User: The target is a DinB family protein from a Chloroflexota bacterium, possibly just one domain, and the binder is a 91-residue minibinder.

Target: MSHRQDALRAKLVEAQRELLQTLDTVSDDDWQRVGPNNEGWSIRDLLVHLTTSEVGFVPTLKKMAAGQGGVPQDFDPNRWNAGQSRRNTEASPAMLRQQLETAHQEMLQLLETLDDTALDQRGHMSSGVDGSTEDNFLLVASHKRSHTEDMRAALSQASNVAS

Starting binder: MSDENKSLYADLSDYYFLFLFKFEGKWVLNFMNYDGYGPGIITIDTEEVLASEENLLNEIREIAEEYEIELTPERIEALKDFYKEYLELSQ

Computed backbone of the complex, before any changes:
């Protein structure tokens, strides 16, 4: 692996380690807790969000690295409708975590195949800005770390968690 | 790589895709979107749907009708390739 691949891998692995360590501390009573920074999202909502993001980032990164762009330019994050009832599965936290872990490993495997040209490819990111494949890998790591902090803040709030 | 890290993807449109992964030794097929802002994971009855290529195509045609997805001939062939890859991984 190149120095760029090594640096990106380290950020992804560290972000994943921090997330999994935090999830290991979440008890059954904690999943519905809401922290100060979550805009009303519970810890479970944060896990769903991170899982769907991680799973969707894999094919997005593959397309971007191949020079096929990122998400569509007319992407509208508010575009969801009656199909939401079929989208909102009651997947357990364990199943959500397995999906996220599977996608994380796929992402590391993808990264190992990319040369500098692939890392330099540019596209439209789901964040609403244009960036490189490398920028998108960095976003994956920073996004995961940010929501891990949101979970930790929710866990540290006053609660009815047994001592 | 353990069996729990095997996965497959198939695009259905610019916004929707299939994600197949293993959980506790069993395959799980999800219908998902790319938007990242609407946390939606729809678990499909994986055992029945993956029992045959025909079952998969029939289920995806129903989903496509519901979500107004255009299944081009290219996407239908990609679904057949997805099913073939699933069979190869399941051996």
């Amino acid at each position: 692996m190149s120095h760029r691949q090594d640096a990106l891998r380290a950020k992804l692995v560290e972000a994943q380690r921090e997330l999994l360590q935090t999830l290991d501390t979440v008890s059954d009573d904690d999943w519905q807790r809401v922290g100060p920074n979550n805009e009303g999202w519970s810890i479970r909502d944060l896990l769903v969000h991170l899982t769907t993001s991680e799973v969707g980032f894999v094919p997005t990164l593959k397309k971007m690295a191949a020079g096929q762009g990122g998400v569509p330019q007319d992407f509208d994050p508010n575009r969801w409708n009656a199909g939401q009832s079929r989208r909102n599965t009651e997947a357990s936290p364990a199943m959500l975590r397995q999906q996220l872990e599977t996608a994380h490993q796929e992402m590391l495997q993808l990264l190992e195949t990319l040369d500098d040209t692939a890392l330099d490819q540019r596209g439209h990111m789901s964040s609403g800005v244009d960036g490189s494949t490398e920028d998108n890998f960095l976003l994956v790591a920073s996004h995961k770390r940010s929501h891990t902090e949101d979970m930790r803040a929710a866990l540290s709030q006053a609660s009815n968690v047994a001592s | 790589m353990s069996d729990e890290n095997k996965s497959l993807y198939a695009d259905l449109s610019d916004y929707y895709f299939l994600f197949l992964f293993k959980f506790e030794g069993k395959w799980v097929l999800n219908f998902m979107n790319y938007d990242g802002y609407g946390p939606g994971i729809i678990t499909i009855d994986t055992e029945e749907v993956l029992a045959s290529e025909e079952n998969l195509l029939n289920e995806i045609r129903e989903i496509a009708e519901e979500y107004e997805i255009e299944l081009t001939p290219e996407r239908i062939e990609a679904l057949k390739d997805f099913y073939k890859e699933y069979l190869e991984l399941s051996q």

Where is the site?

Model: The binder's strands and loops lie across target helices bearing Val55, Pro59, Met95 and Gln99, and reach a loop around the target's Phe75. All structures and effects here are computed predictions of the interface, not measurements.

User: Each mutant is made from the running best binder and compared with it. How does Asp35 to Ile change affinity?

Model: It probably lowers it sharply. Asp35, in a binder loop, rests against the target's Phe75. Ile keeps that contact, adds the target's Val71 and forms a backbone hydrogen bond to its Ser126. These gains don't explain the drop.

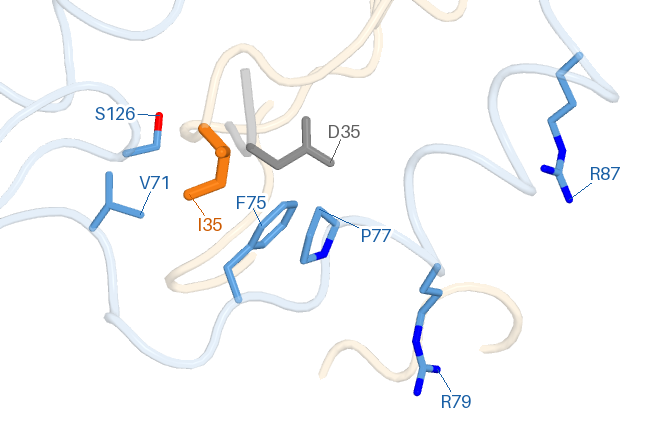
Asp35 to Ile near the target's Val71, Phe75 and Ser126, with the old side chain gray, the new one orange and target residues blue. Each close-up shows one of several predicted models, with close polar atoms joined by dashes; some don't hold up in repeat predictions, and the text doesn't count them.

User: Do Pro39 to Ala and Gly40 to Val make the binder stickier?

Model: No, it is predicted to be about equally sticky. In this loop, Pro39 grazes the target's Val48 and Asn88, and Gly40 has no consistent partner. Ala grazes the target's Val48 and Thr52, and Val just reaches Thr52, so neither buries much surface.

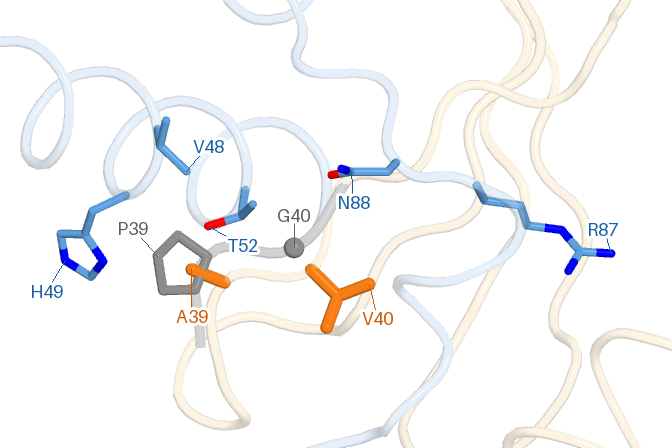
Pro39 to Ala and Gly40 to Val near the target's Val48, Thr52 and Asn88.

User: True or false: Ser7 to Ala with Tyr37 to His would boost affinity.

Model: False; predicted affinity goes down. Ala cannot make the hydrogen bond from Ser7, on the first strand, to the target's Glu106. In the loop, Tyr37 lies against the target's Phe75 and Pro77, while the smaller His keeps only Pro77. The binder's Glu4 and Asn5 also lose contacts. Either substitution could be responsible.

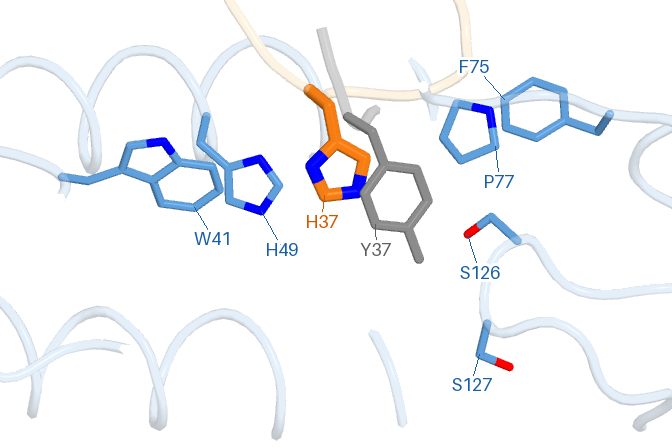
Tyr37 to His near the target's Phe75 and Pro77.

User: Which direction does binding move with Ser7 to Trp?

Model: Steeply downward, in the prediction. Where Ser hydrogen-bonds to the target's Glu106, Trp leaves the binder without a reliable placement. The ring may be too bulky for this spot against the helix.

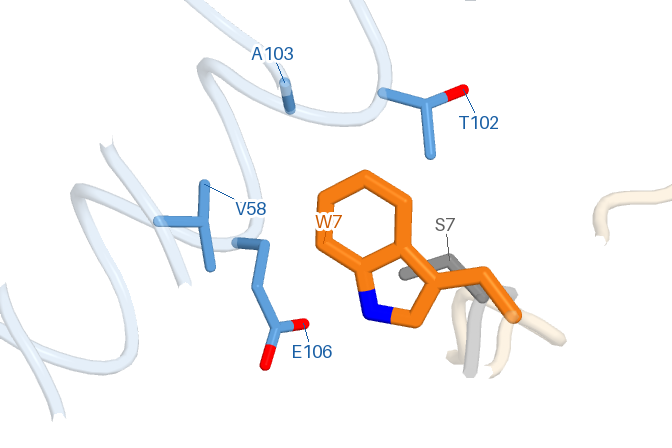
Ser7 to Trp near the target's Val58, Thr102 and Glu106.

User: Is binding worse or better with Phe23 to Trp?

Model: Much worse, as modelled. On the second strand, both rings sit against the target's Ala94, Met95 and Gln98, though the binder's Glu4 loses its backbone hydrogen bond to Gln98. The larger ring may fit less well, but the contacts say little about why.

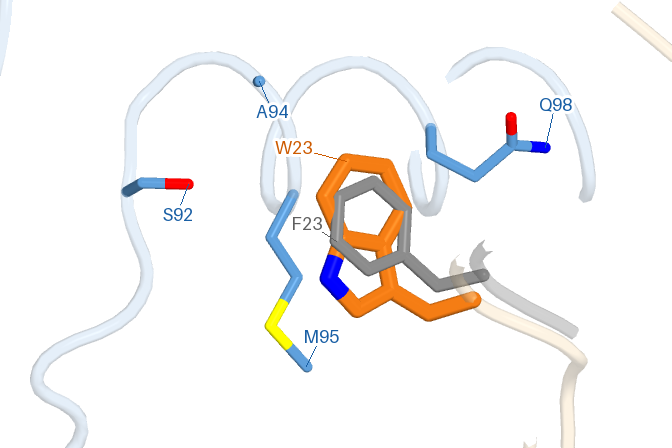
Phe23 to Trp near the target's Ala94, Met95 and Gln98.

User: How does Asn33 to His change affinity?

Model: It probably lowers it. Asn33, on the third strand, has no lasting target contact, whereas His meets the target's Phe75 and Trp80. Ring stacking often helps, so the new contacts don't account for this result.

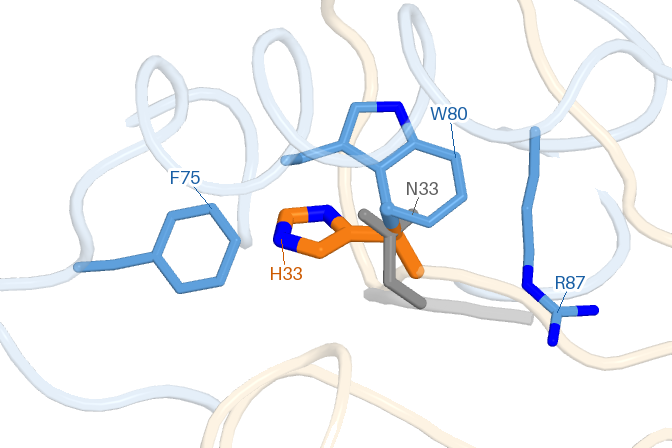
Asn33 to His near the target's Phe75 and Trp80.

User: Do Phe19 to Ile and Met32 to Val make the binder stickier?

Model: No, it is expected to be far less sticky. From neighbouring strands, Phe19 covers the target's Val55 and Gln99, and Met32 its Thr52 and Val55. The mutant has no dependable binding position. Shorter, branched side chains may leave a gap over that valine, though neither substitution can be blamed alone.

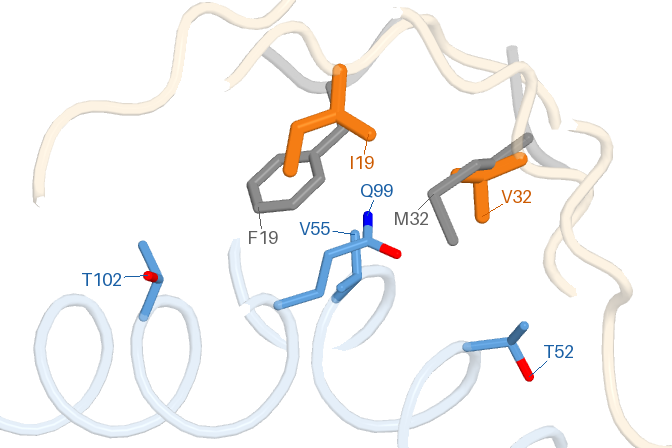
Phe19 to Ile and Met32 to Val near the target's Thr52, Val55 and Gln99.

User: True or false: Ile42 to Leu would boost affinity.

Model: False; computed affinity falls. This loop residue goes from brushing the target's Asn88 to brushing its Arg87. Elsewhere, hydrogen bonds vanish from the binder's Glu4 to the target's Gln98 and Thr102, and from the binder's Tyr34 to the target's Lys63. The effect may be indirect, through the loop's shape.

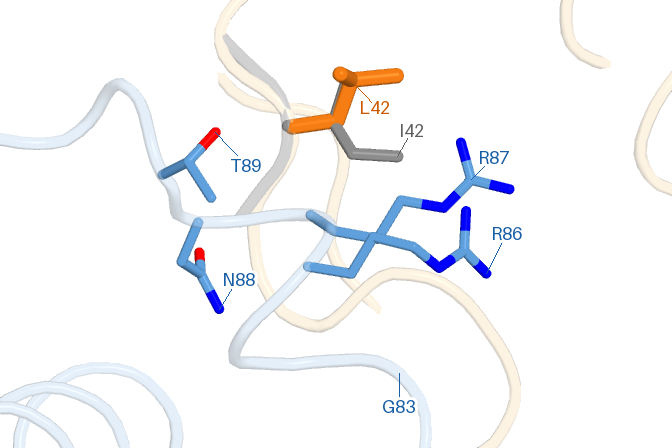
Ile42 to Leu near the target's Arg87 and Asn88.

User: Which direction does binding move with Tyr9 to Arg?

Model: Downward, by prediction. Tyr9, on the first strand, covers the target's Val55, Val58 and Pro59 and hydrogen-bonds to the Val55 backbone. Arg keeps both Val55 contacts and adds a salt bridge to the target's Glu106, but gives up Val58 and Pro59. The binder's Glu4 and Tyr34 also lose hydrogen bonds. A charge pair seems a poor exchange for a ring on this nonpolar patch.

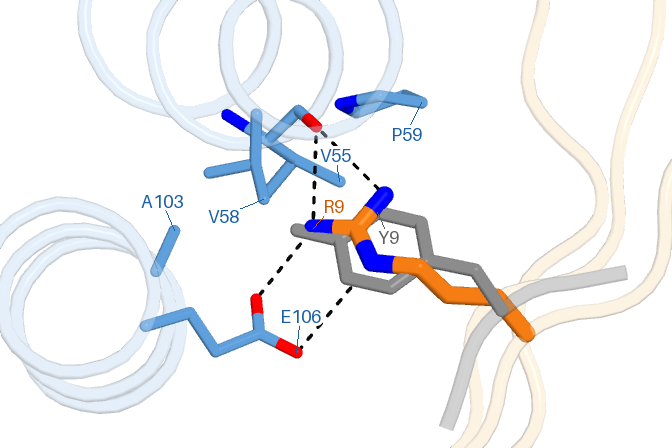
Tyr9 to Arg near the target's Val55, Val58, Pro59 and Glu106.

User: Is binding worse or better with Phe19 to Tyr and Phe21 to Met?

Model: Far worse, as computed. Phe19 lies on the target's Val55 and Gln99, and its strand neighbour Phe21 on the target's Met95, Gln98 and Gln99. The mutant shifts position, leaving Tyr only skimming the target's Val55 and Glu106, and Met its Thr102. The two phenyl rings probably help seat the sheet, but their separate roles are unresolved.

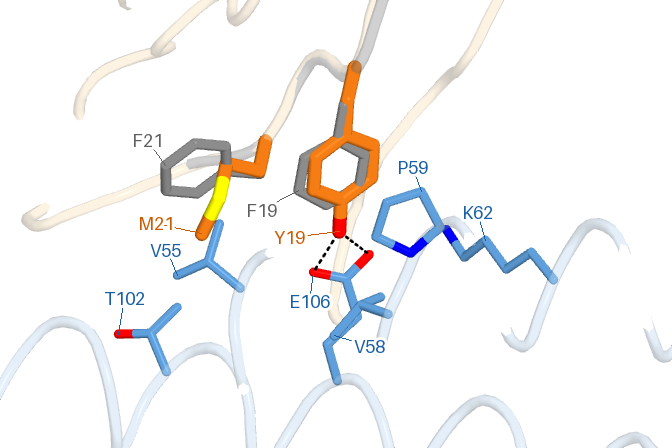
Phe19 to Tyr and Phe21 to Met near the target's Val55, Thr102 and Glu106, with the old binder laid onto the new pose.

User: How do Ile42 to Glu and Glu66 to Phe change affinity?

Model: They probably lower it. Glu at loop position 42 loses Ile's faint touch on the target's Asn88, and position 66, in the second helix, has no stable contact either way. The binder's Tyr34 loses its hydrogen bond to the target's Lys63, but the cause of the decline is unclear.

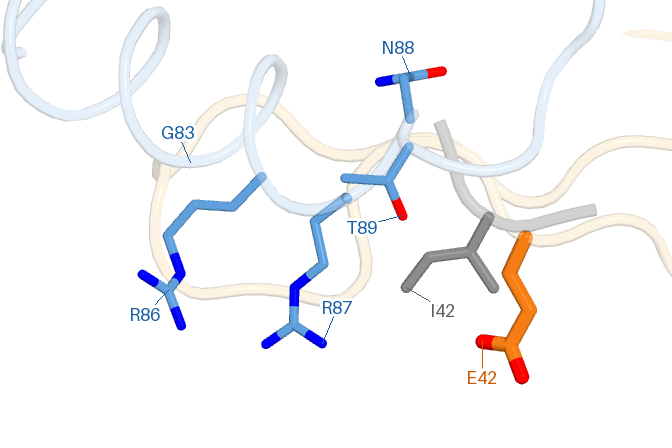
Ile42 to Glu near the target's Arg87 and Asn88.

User: Does Ile41 to Pro make the binder stickier?

Model: Yes, it is predicted to be stickier, and this mutant becomes the running best. Ile41 rests on the target's Thr52 and Thr89. Pro instead nestles against the target's Leu96 and Gln99, with a backbone hydrogen bond to Thr89. The binder's Tyr37 also reaches the target's Trp41, and the binder's Glu66 pairs with the target's Arg87. Proline restricts the backbone, so it may hold this loop in a shape that fits.

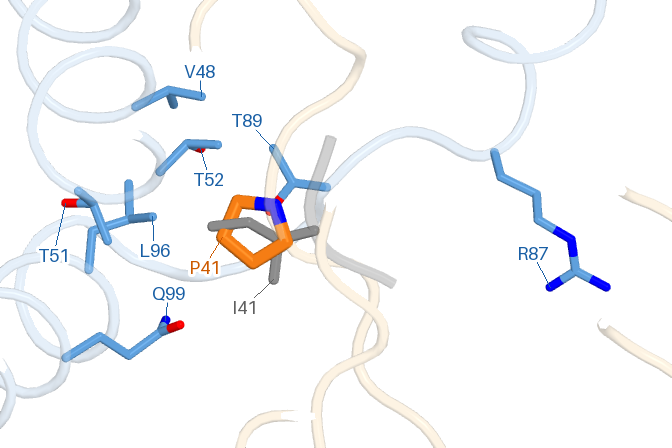
Ile41 to Pro near the target's Thr52, Thr89, Leu96 and Gln99.

User: True or false: adding Thr43 to Ile and Tyr67 to Phe would boost affinity.

Model: False; modelled affinity stays about level, so neither is kept. Thr43, in the loop, grazes the target's Met95, while Ile contacts its Asn88, Ala91 and Met95 and bonds to Asn88 backbone to backbone. In the second helix, Tyr67 leans on the target's Gln84, but Phe only skims its Trp80 and Ser85. Gain and loss may cancel.

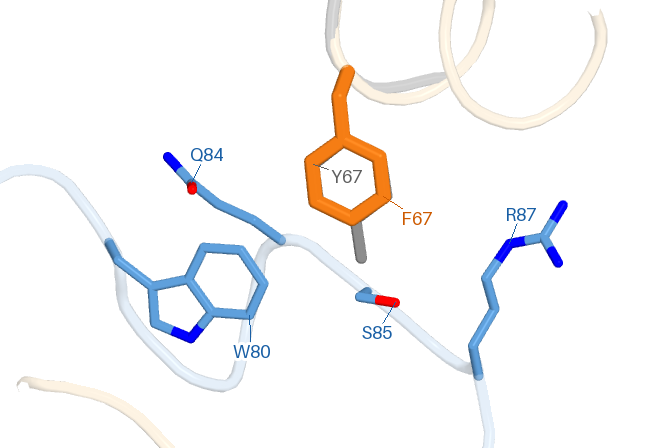
Tyr67 to Phe near the target's Trp80, Gln84 and Ser85.

User: Which direction does binding move with Lys22 to Arg?

Model: Nowhere much; the prediction stays flat. Both positively charged side chains on the second strand make only a glancing contact with the target's Gln98, so little changes chemically.

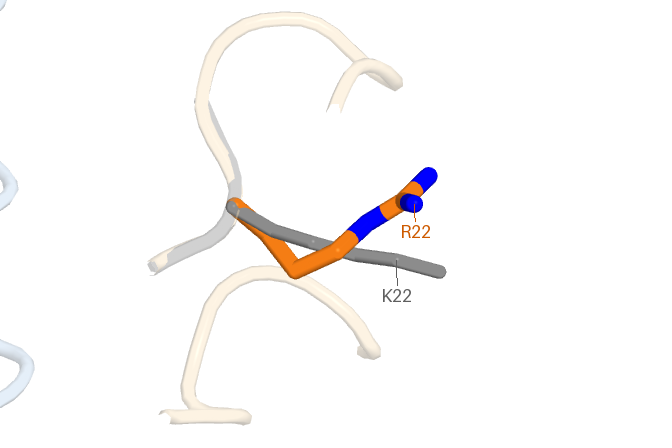
Lys22 to Arg, with no target residue close enough to be drawn.

User: With Pro41 in place, is binding worse or better with Phe23 to Trp?

Model: Much worse again, in the prediction. Trp keeps Phe's contacts with the target's Ala94, Met95 and Gln98, but the binder's Met1, Asp14 and Tyr34 lose theirs with the target's Gln105, Pro72 and Ser126, respectively. The repeated drop suggests that Phe's size suits this spot.

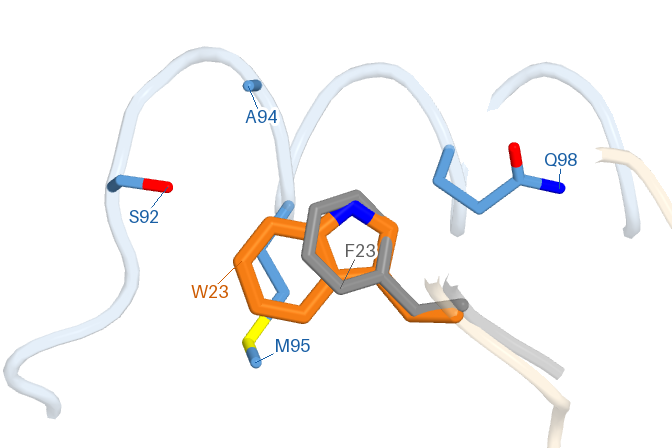
Phe23 to Trp beside the target's Ala94, Met95 and Gln98.

User: How does Phe17 to Arg change affinity?

Model: It probably lowers it greatly. Phe17, on the second strand, lies over the target's Val55 and Gly56, and with Arg no trustworthy complex emerges. Glycine leaves a flat surface that likely suits a ring and offers a buried charge no partner.

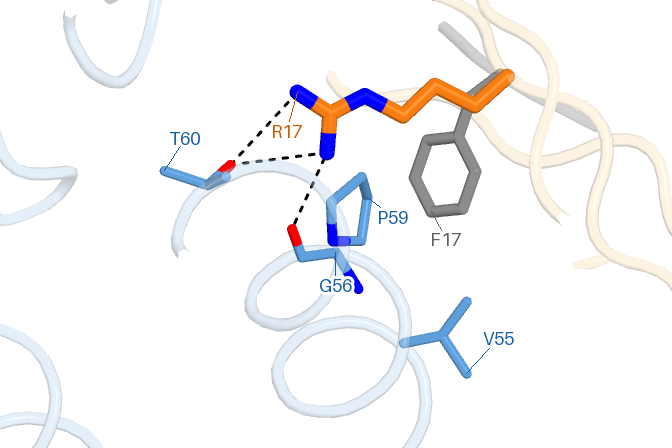
Phe17 to Arg near the target's Val55, Gly56 and Pro59.

User: Do Asn5 to Tyr and Tyr67 to Phe make the binder stickier?

Model: Yes, it is modelled as stickier, and both join the running best. In the N-terminal loop, Asn5 contacts only the target's Gln105, whereas Tyr spans its Glu101, Thr102 and Gln105 and hydrogen-bonds to Glu101. Position 67 trades the target's Gln84 for its Trp80 and Gly83, a plausible seat for a nonpolar ring. Neither substitution appears alone, so the credit belongs to the pair.

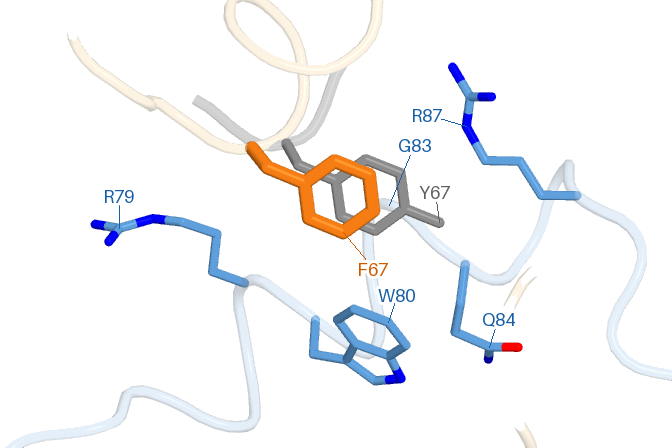
Tyr67 to Phe near the target's Trp80, Gly83 and Gln84.

User: Which design is best overall?

Model: The one carrying Asn5 to Tyr, Ile41 to Pro and Tyr67 to Phe. It is predicted to bind far better than the start, with a confidently modelled interface.

Final binder: MSDEYKSLYADLSDYYFLFLFKFEGKWVLNFMNYDGYGPGPITIDTEEVLASEENLLNEIREIAEEFEIELTPERIEALKDFYKEYLELSQ

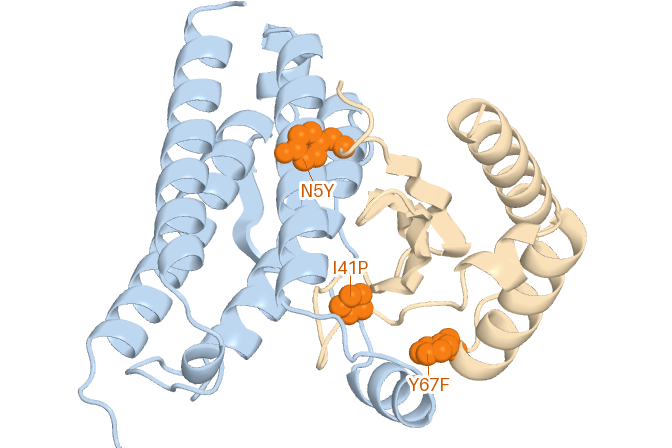
The whole final complex, with the target pale blue, the binder pale orange and side chains that differ from the start as orange spheres.

User: What does this target want from a binder?

Model: The predictions favor a sheet that lays aromatic and nonpolar side chains on the target's helices. The binder's Tyr9, Phe17, Phe19 and Met32 surround the target's Val55, while the binder's Phe21 and Phe23 cover the target's Met95 and Gln98. A small hydrogen-bonding Ser suits binder position 7, opposite the target's Glu106.

Around that core, they favor Pro at binder position 41, near the target's Leu96. They also favor the pairing of Tyr5, along the target's Glu101 to Gln105, with Phe67 against its Trp80.

They disfavor Arg at binder positions 9 and 17, Trp at 7 and 23, and the paired replacements involving Phe19. Asn33, Asp35 and Ile42 of the binder are best left as they are on this evidence, and the results at 33 and 35 warn that extra contacts alone do not mean stronger predicted binding.